Interviewer: The target is acyl-CoA thioesterase: MHLHQVRVYYEDTDAGGIVYYANYLKFMERARTEWLRELGFEQDTLMEQSIAFVVKHVEMHNYAPARFNQLLSIETRVVELKGASMTFQQIIKNEQGVTLVSGDIKVACVDLAVMKPKRLPRTLLGEISRVI

The starting minibinder is: GDYYYPFTIIIDVDFFGKAKIRAKAGDLEREFPAQDDMKIYYDSGDDEFIVEYKDDVFVFRKN

This is the structural model for those sequences.
């Protein structure tokens, strides 16, 4: 389980000081990027090898608001791993440990040159399999 | 009424990279095309989705 922290800035909120739901998706994407980095895989290096990840499906449950200036924790787990895709469970909590948002995010590995499904590199599959 | 009500966002991206968004709150469900600068809010006081797109505001009510 990976943990990434994000401070809610004014730019992340509406006029009422509540995070726009689309910004939770950005926080979750940053969390996935940092999770991958901690496994030893830089996304820019992967892109130089024509490897990219695209979101195919999101189901995001919004239970309670996140507000300006709160420090959020984004927990990230891989709950399904396939040859050319993976599904994340990501949970956003406030400083009191209350779950604000949960998401199931399916990403597909694609070849940037042709925009078609591409198998995950064996080394990356190996690293992800060790932490599931 | 309640200031905040739980809601669910479902996004599906098709083969051509086109995204659709479904929003759910209680019995209310609506589908929208994914658009840049589109903001979706749930208003629990009137049990409706409010969608802001550019300078327009749209209201989507319970069936």
């Amino acid at each position: 389980m990976h943990l990434h922290q994000v401070r809610v800035y004014y730019e992340d909120t509406d006029a009422g000081g509540i995070v726009y739901y689309a910004n939770y998706l950005k926080f979750m994407e940053r969390a996935r990027t940092e999770w991958l980095r901690e496994l030893g895989f830089e996304q820019d290096t992967l892109m130089e090898q024509s490897i990219a990840f695209v979101v195919k499906h999101v189901e995001m449950h919004n239970y309670a608001p996140a507000r300006f200036n709160q420090l959020l924790s984004i927990e990230t787990r891989v709950v399904e791993l396939k040859g050319a895709s993976m599904t994340f469970q990501q949970i956003i909590k406030n400083e009191q440990g209350v779950t604000l948002v949960s998401g199931d995010i399916k990403v597909a590995c694609v070849d940037l040159a042709v925009m078609k499904p591409k198998r995950l590199p064996r080394t990356l599959l190996g690293e992800i399999s060790r932490v599931i | 009424g309640d200031y905040y009500y739980p809601f669910t966002i479902i996004i599906d991206v098709d083969f051509f990279g086109k995204a659709k968004i479904r929003a759910k709150a209680g019995d209310l469900e609506r589908e929208f095309p994914a658009q840049d600068d589109m903001k979706i809010y749930y208003d629990s006081g009137d049990d409706e989705f409010i969608v802001e797109y550019k300078d327009d505001v749209f209201v989507f009510r319970k069936n």

Designer: All structures and binding outcomes here are computed predictions, not measurements.

Interviewer: Rate the binder substitutions Ile9Arg and Lys39His as positive, negative or null for affinity.

Designer: Strongly negative, the prediction says. In the starting design, our template, Ile9 lies against the target's Tyr21 and Met60, and Lys39 against its Tyr20. The variant has no reliable placement on the target. A charged arginine may suit that hydrophobic spot poorly, though either substitution could be responsible.

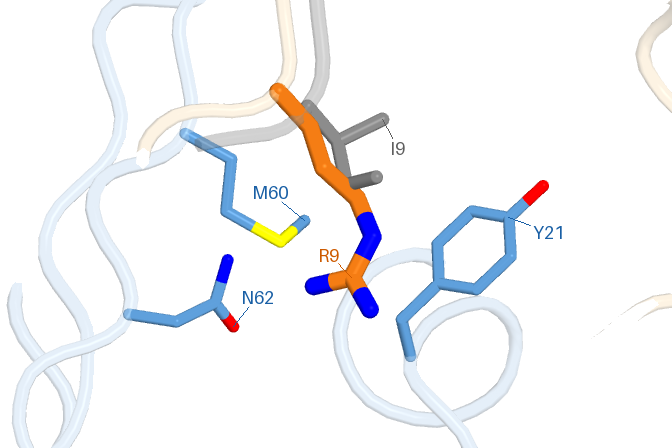
Ile9Arg near Tyr21, Met60 and Asn62, with the old side chain gray, the new one orange and target residues blue. Throughout, dashed lines are the polar contacts of just the one model drawn; the discussion ignores those that don't recur across predictions.

Interviewer: How would Thr8Tyr with Tyr41Thr change engagement with the target?

Designer: It weakens predicted engagement. Tyr8 still touches the target's His61 but loses threonine's hydrogen bond to it. Thr41, perhaps too short, gives up the aromatic contact with target Tyr20. A new salt bridge from binder Lys39 to target Asp14 apparently cannot compensate.

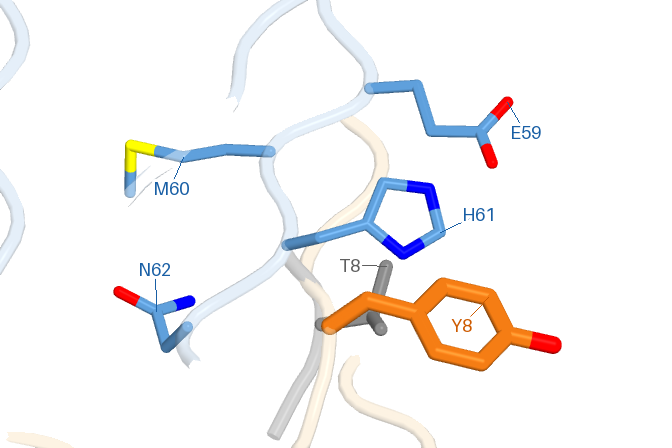
Thr8Tyr beside target residues Glu59 through Asn62.

Interviewer: Are Val13Leu and Asp14Glu harmful or helpful?

Designer: Harmful, by prediction. Leu13 keeps valine's backbone bonding to target Lys56 and also reaches target Val55. But where the binder's Asp14 makes a hydrogen bond involving the backbone with Lys56, the longer Glu14 only grazes that residue. The lost bond may outweigh the extra packing.

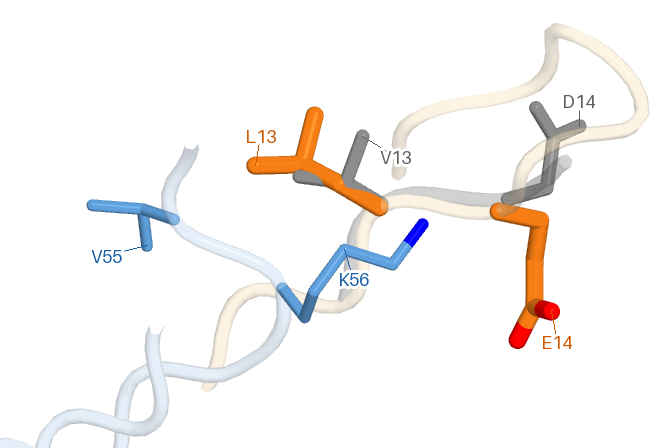
Val13Leu and Asp14Glu near the target's Val55 and Lys56.

Interviewer: Any binding benefit from Phe7Leu and Phe15Asp?

Designer: Yes, a predicted benefit. Leu7 gives up phenylalanine's packing against target Tyr21 and Asn62 but preserves the backbone pairing with Asn62. Phe15 hardly meets target Lys56, whereas Asp15 forms a salt bridge with it. Binder Tyr41 also gains a hydrogen bond to target Asp14. The charge pairing is a plausible cause, though neither substitution is tested alone. Both carry forward in the new template.

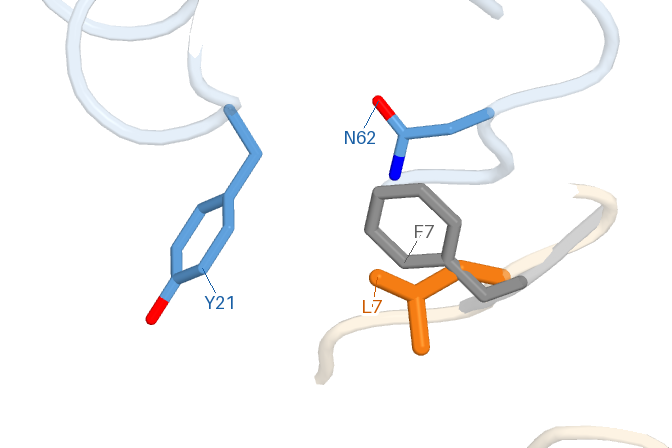
Phe7Leu beside the target's Tyr21 and Asn62.

Interviewer: Is Ile11Thr with Asp14Glu positive, negative or null for affinity?

Designer: Very negative, most likely. Thr11, smaller and more polar, retains backbone pairing with target Val58 but loses isoleucine's packing against it. Glu14 again drops the hydrogen bond to target Lys56. The binder's Asp15 salt bridge and Tyr41 hydrogen bond disappear too.

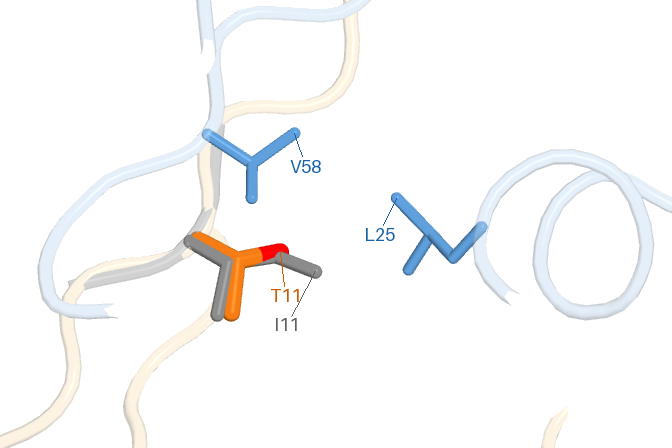
Ile11Thr near the target's Leu25 and Val58.

Interviewer: What would Pro6Tyr and Ile40Leu do to engagement?

Designer: They greatly weaken it in the prediction. Pro6 only brushes target Asn62, while Tyr6 rests against target Tyr63. Leu40 touches target Tyr21 in place of Ile40's backbone hydrogen bond to target Tyr20. The binder shifts, and its Tyr5 loses the target's Asn62, Ala64 and Pro65. Proline's rigidity may help position that loop.

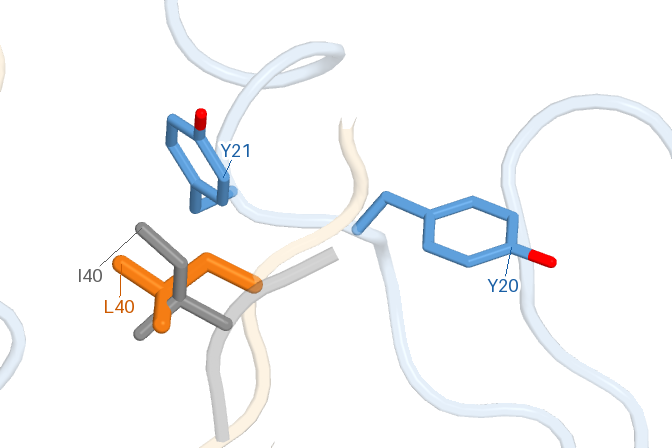
Ile40Leu beside the target's Tyr20 and Tyr21.

Interviewer: Do Asp14Asn and Lys39Leu harm or help?

Designer: They are expected to do considerable harm. Asn14 keeps the hydrogen bond to target Lys56. In the template, Lys39 lies against the target's Tyr20 and forms a salt bridge with the target's Asp14. Uncharged Leu39 cannot make that bridge and only skims the patch. That could explain the decline, although the binder's Asp14 loses its charge at the same time.

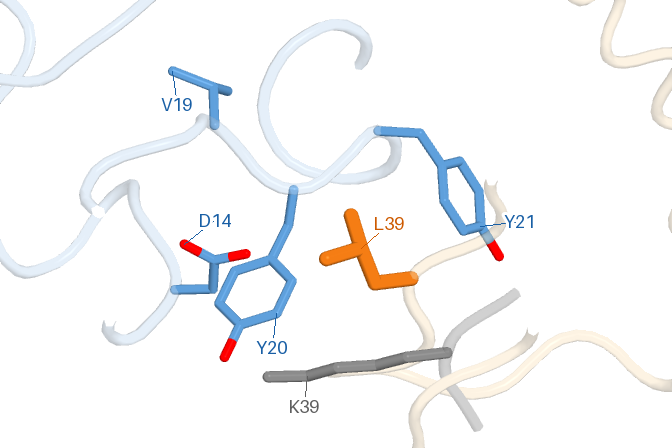
Lys39Leu near the target's Asp14, Val19, Tyr20 and Tyr21.

Interviewer: Does binding benefit from Pro6Phe and Ile10Val?

Designer: No, they are a large predicted liability. Val10 touches target Glu59 just as isoleucine does. Phe6 reaches target Tyr63, the binder moves, and its Tyr5 again loses the target's Asn62, Ala64 and Pro65. Seeing this with both aromatic replacements suggests that Pro6 matters for loop shape.

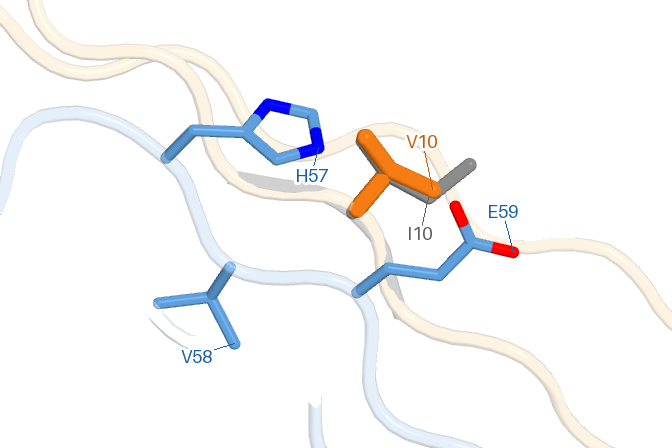
Ile10Val beside the target's His57, Val58 and Glu59.

Interviewer: How do you rate Tyr5Val with Ile9Val for affinity?

Designer: Negative, most likely. Tyr5's broad ring spans the target's Asn62, Tyr63, Ala64 and Pro65, while Val5 reaches only Tyr63 and Ala64. Val9 retains the contact with target Tyr21 and backbone pairing with target Met60. Both side chains shrink, so reduced surface coverage is a reasonable explanation.

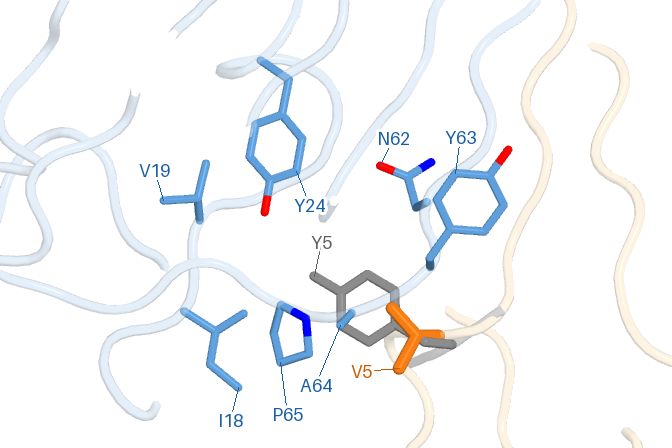
Tyr5Val near the target's Ile18 and Asn62 through Pro65.

Interviewer: How would Tyr4Arg and Asp14Gln change engagement?

Designer: Predicted engagement stays about the same. Arg4 trades tyrosine's contact with target Ile18 for a salt bridge to target Asp14. Meanwhile, Gln14 loses the hydrogen bond to target Lys56, and binder Asp15 loses its salt bridge there. Gains and losses may cancel. The template stays as it is.

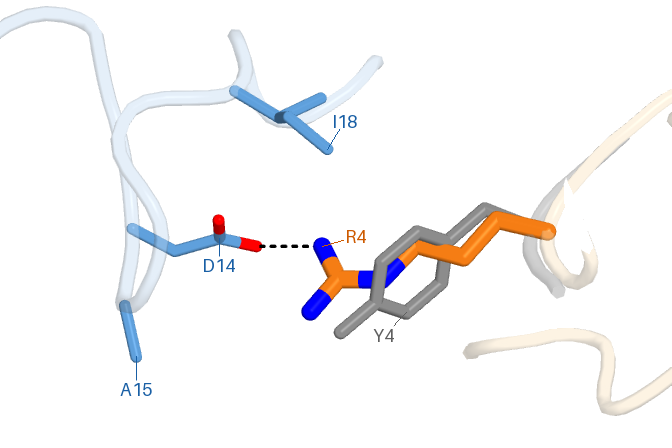
Tyr4Arg near the target's Asp14, Ala15 and Ile18.

Interviewer: Is Ile9Met with Val13Thr harmful or helpful?

Designer: Harmful, the prediction suggests. Met9 keeps isoleucine's contacts and adds packing against target Met60. Thr13 preserves the backbone bonds to target Lys56 but loses valine's side-chain contact. Replacing a methyl with a hydroxyl may suit lysine's hydrocarbon stem poorly, and flexible methionine may have its own cost.

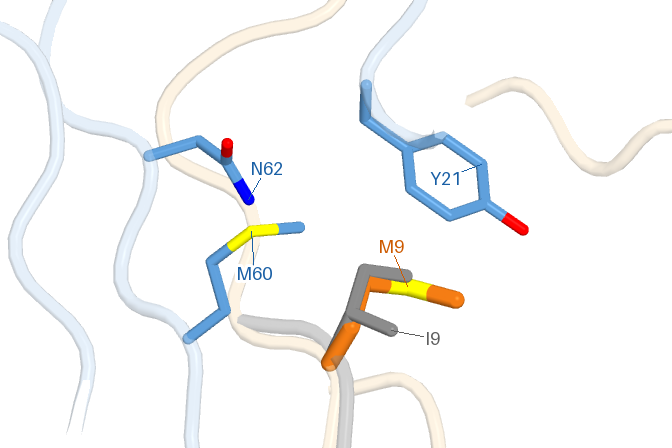
Ile9Met near the target's Tyr21, Met60 and Asn62.

Interviewer: Any binding benefit from Met38Gln and Phe60Tyr?

Designer: Yes, binding is predicted to improve. Gln38 makes only glancing contact with target Tyr20, losing Met38's backbone hydrogen bond, and binder position 60 has no lasting contact with the target before or after. The contacts don't explain this gain. Both substitutions join the template.

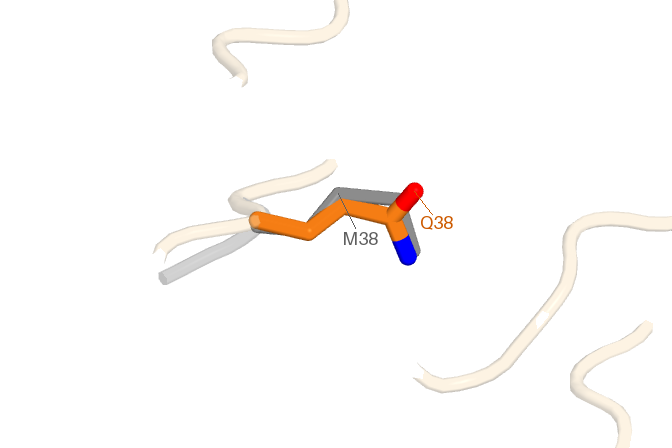
Met38Gln, with no target residue close enough to be drawn.

Interviewer: Rate Val13Ala and Tyr41Phe for affinity.

Designer: Negative, according to the prediction. Ala13 keeps the backbone bonds to target Lys56 but loses valine's packing. Phe41 still lies against target Tyr20, yet without a hydroxyl it loses the hydrogen bond to target Asp14. Either loss could matter, and a new hydrogen bond from binder Tyr5 to target Tyr24 does not offset them.

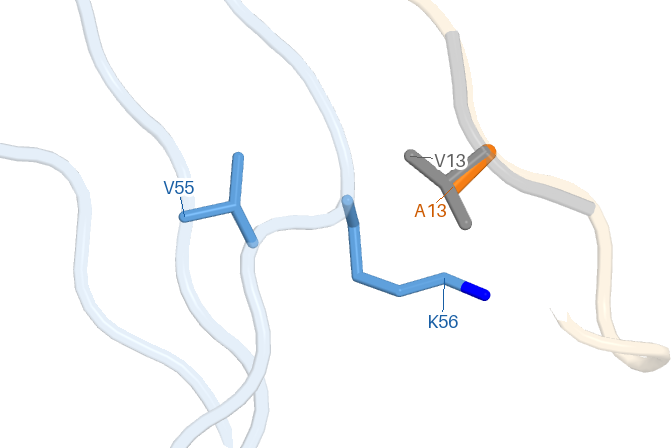
Val13Ala beside the target's Val55 and Lys56.

Interviewer: How does engagement change with Leu7Val and Ile9Leu?

Designer: It is predicted to weaken sharply. Both positions keep their backbone pairing, Leu9 still meets target Tyr21, and Val7 adds packing against target Asn62. The losses lie elsewhere: binder Lys39's salt bridge to target Asp14, and the contacts of binder Ile40 and Tyr41 with target Tyr20. Altered side-chain branching may change how that neighboring strand sits.

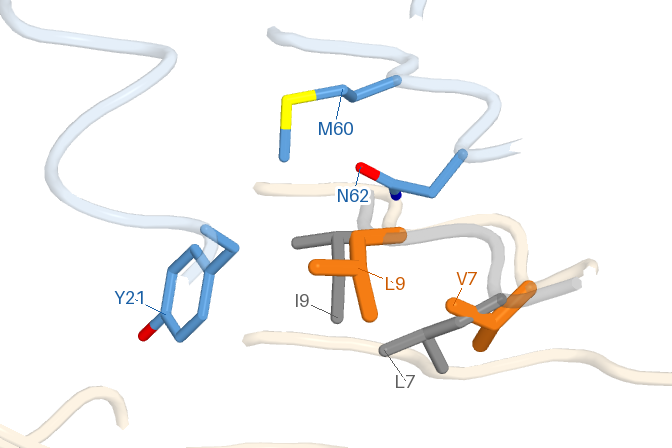
Ile9Leu and Leu7Val near the target's Tyr21, Met60 and Asn62.

Interviewer: Would Ile9His and Ile11Val be harmful or helpful?

Designer: Very harmful, as modelled. His9 keeps isoleucine's contacts and adds a hydrogen bond to target Asn62, while Val11 still pairs with and touches target Val58. However, binder Lys39 and Tyr41 both lose their hold on target Asp14. As with the previous design, a changed fit along one strand seems to disturb another.

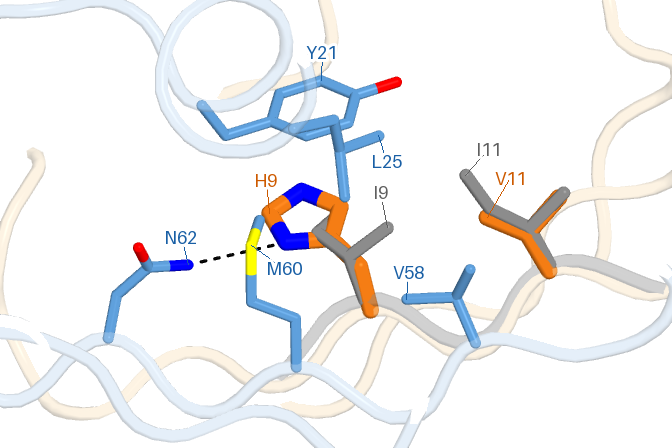
Ile9His and Ile11Val near the target's Tyr21, Leu25, Val58, Met60 and Asn62.

Interviewer: Is there a binding benefit from Leu7Tyr and Ile21Val?

Designer: None, and the predicted loss is large. Tyr7 keeps the backbone bonds to target Asn62 and adds packing there. Binder position 21 only grazes target Tyr21 with either side chain. Binder Lys39's salt bridge to target Asp14 is lost again, which may contribute, but the local contacts don't show why.

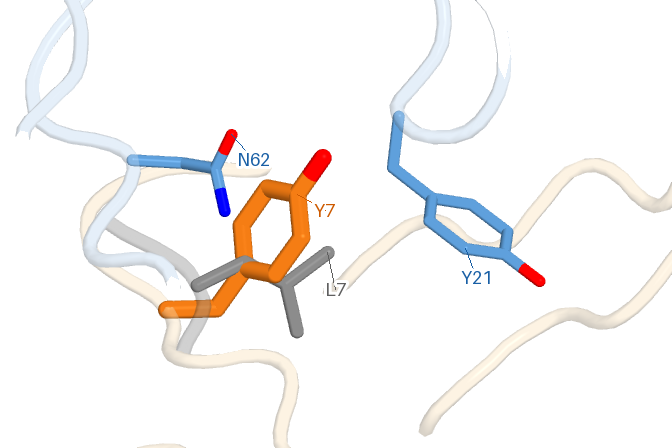
Leu7Tyr beside the target's Tyr21 and Asn62.

Interviewer: Positive, negative or null for affinity: Leu7Ser with Ile10Val?

Designer: Negative, most likely. Ser7 retains backbone pairing with target Asn62 but loses leucine's additional hydrogen bonding to it, and Val10 still touches target Glu59. Binder Tyr5 leaves the target's Asn62, Tyr63 and Ala64 for its Tyr20. Leucine may help hold the adjoining loop in place.

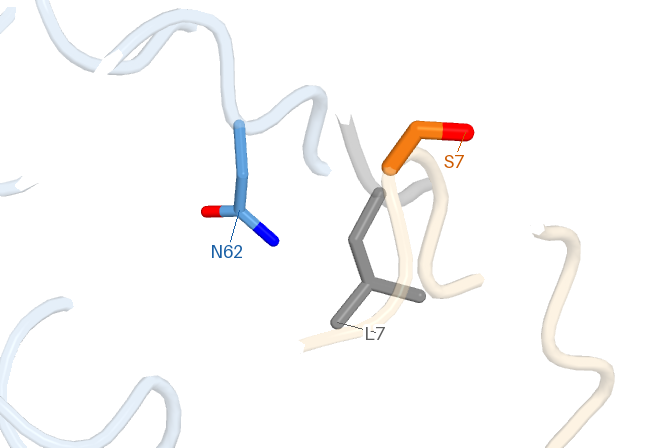
Leu7Ser beside the target's Asn62.

Interviewer: How would Ile9Pro and Asp14Asn affect engagement?

Designer: They severely weaken predicted engagement, and the binder finds no dependable position. In the template, Ile9 pairs with target Met60's backbone and binder Asp14 bonds with target Lys56. Proline lacks a backbone amide hydrogen and disrupts strands, making it the likelier cause, since the earlier Asn14 design keeps its Lys56 bond.

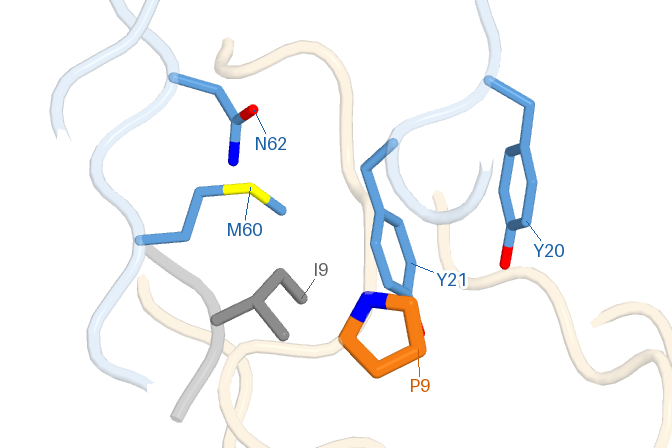
Ile9Pro, overlaid on the template's pose, near the target's Tyr20, Tyr21, Met60 and Asn62.

Interviewer: Which design is best overall?

Designer: The one carrying Phe7Leu, Phe15Asp, Met38Gln and Phe60Tyr. Its predicted binding is far better than the starting design's, and its interface is modelled with confidence: GDYYYPLTIIIDVDDFGKAKIRAKAGDLEREFPAQDDQKIYYDSGDDEFIVEYKDDVFVYRKN

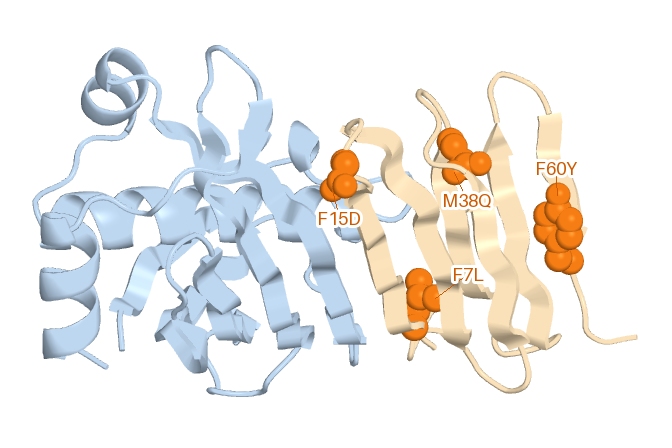
The final complex, with the target pale blue, the binder pale orange and side chains that differ from the start as orange spheres.

Interviewer: What does this target want from a binder?

Designer: The predictions favor a strand that extends the target's sheet, with binder Leu7, Ile9, Ile11 and Val13 pairing with the backbones of target Asn62, Met60, Val58 and Lys56, respectively. They favor leucine at 7 and branched hydrophobic side chains at the others, with Ile9 against target Tyr21. Between them, binder Thr8 and Asp12 offer hydrogen bonds to target His61 and His57, and binder Ile10 rests against target Glu59.

At one end, the favored binder has aspartates at 14 and 15 engaging target Lys56. At the other, its Tyr5 covers target Asn62 through Pro65, with Pro6 apparently shaping the loop, and its Asp2 pairs with target Arg67. A further patch, the target's Asp14 and Tyr20, suits the positive charge of binder Lys39 and the ring and hydroxyl of binder Tyr41.

The predictions argue against replacing the binder's Ile9, especially with proline or arginine, putting aromatics at 6, shrinking Tyr5, making 11 or 13 polar, or removing Lys39's charge or Tyr41's hydroxyl. Because substitutions come in pairs, each individual preference is an inference. An added contact often accompanies weaker predicted binding, so the favored designs are those that keep the strand pairing and its flanking contacts together.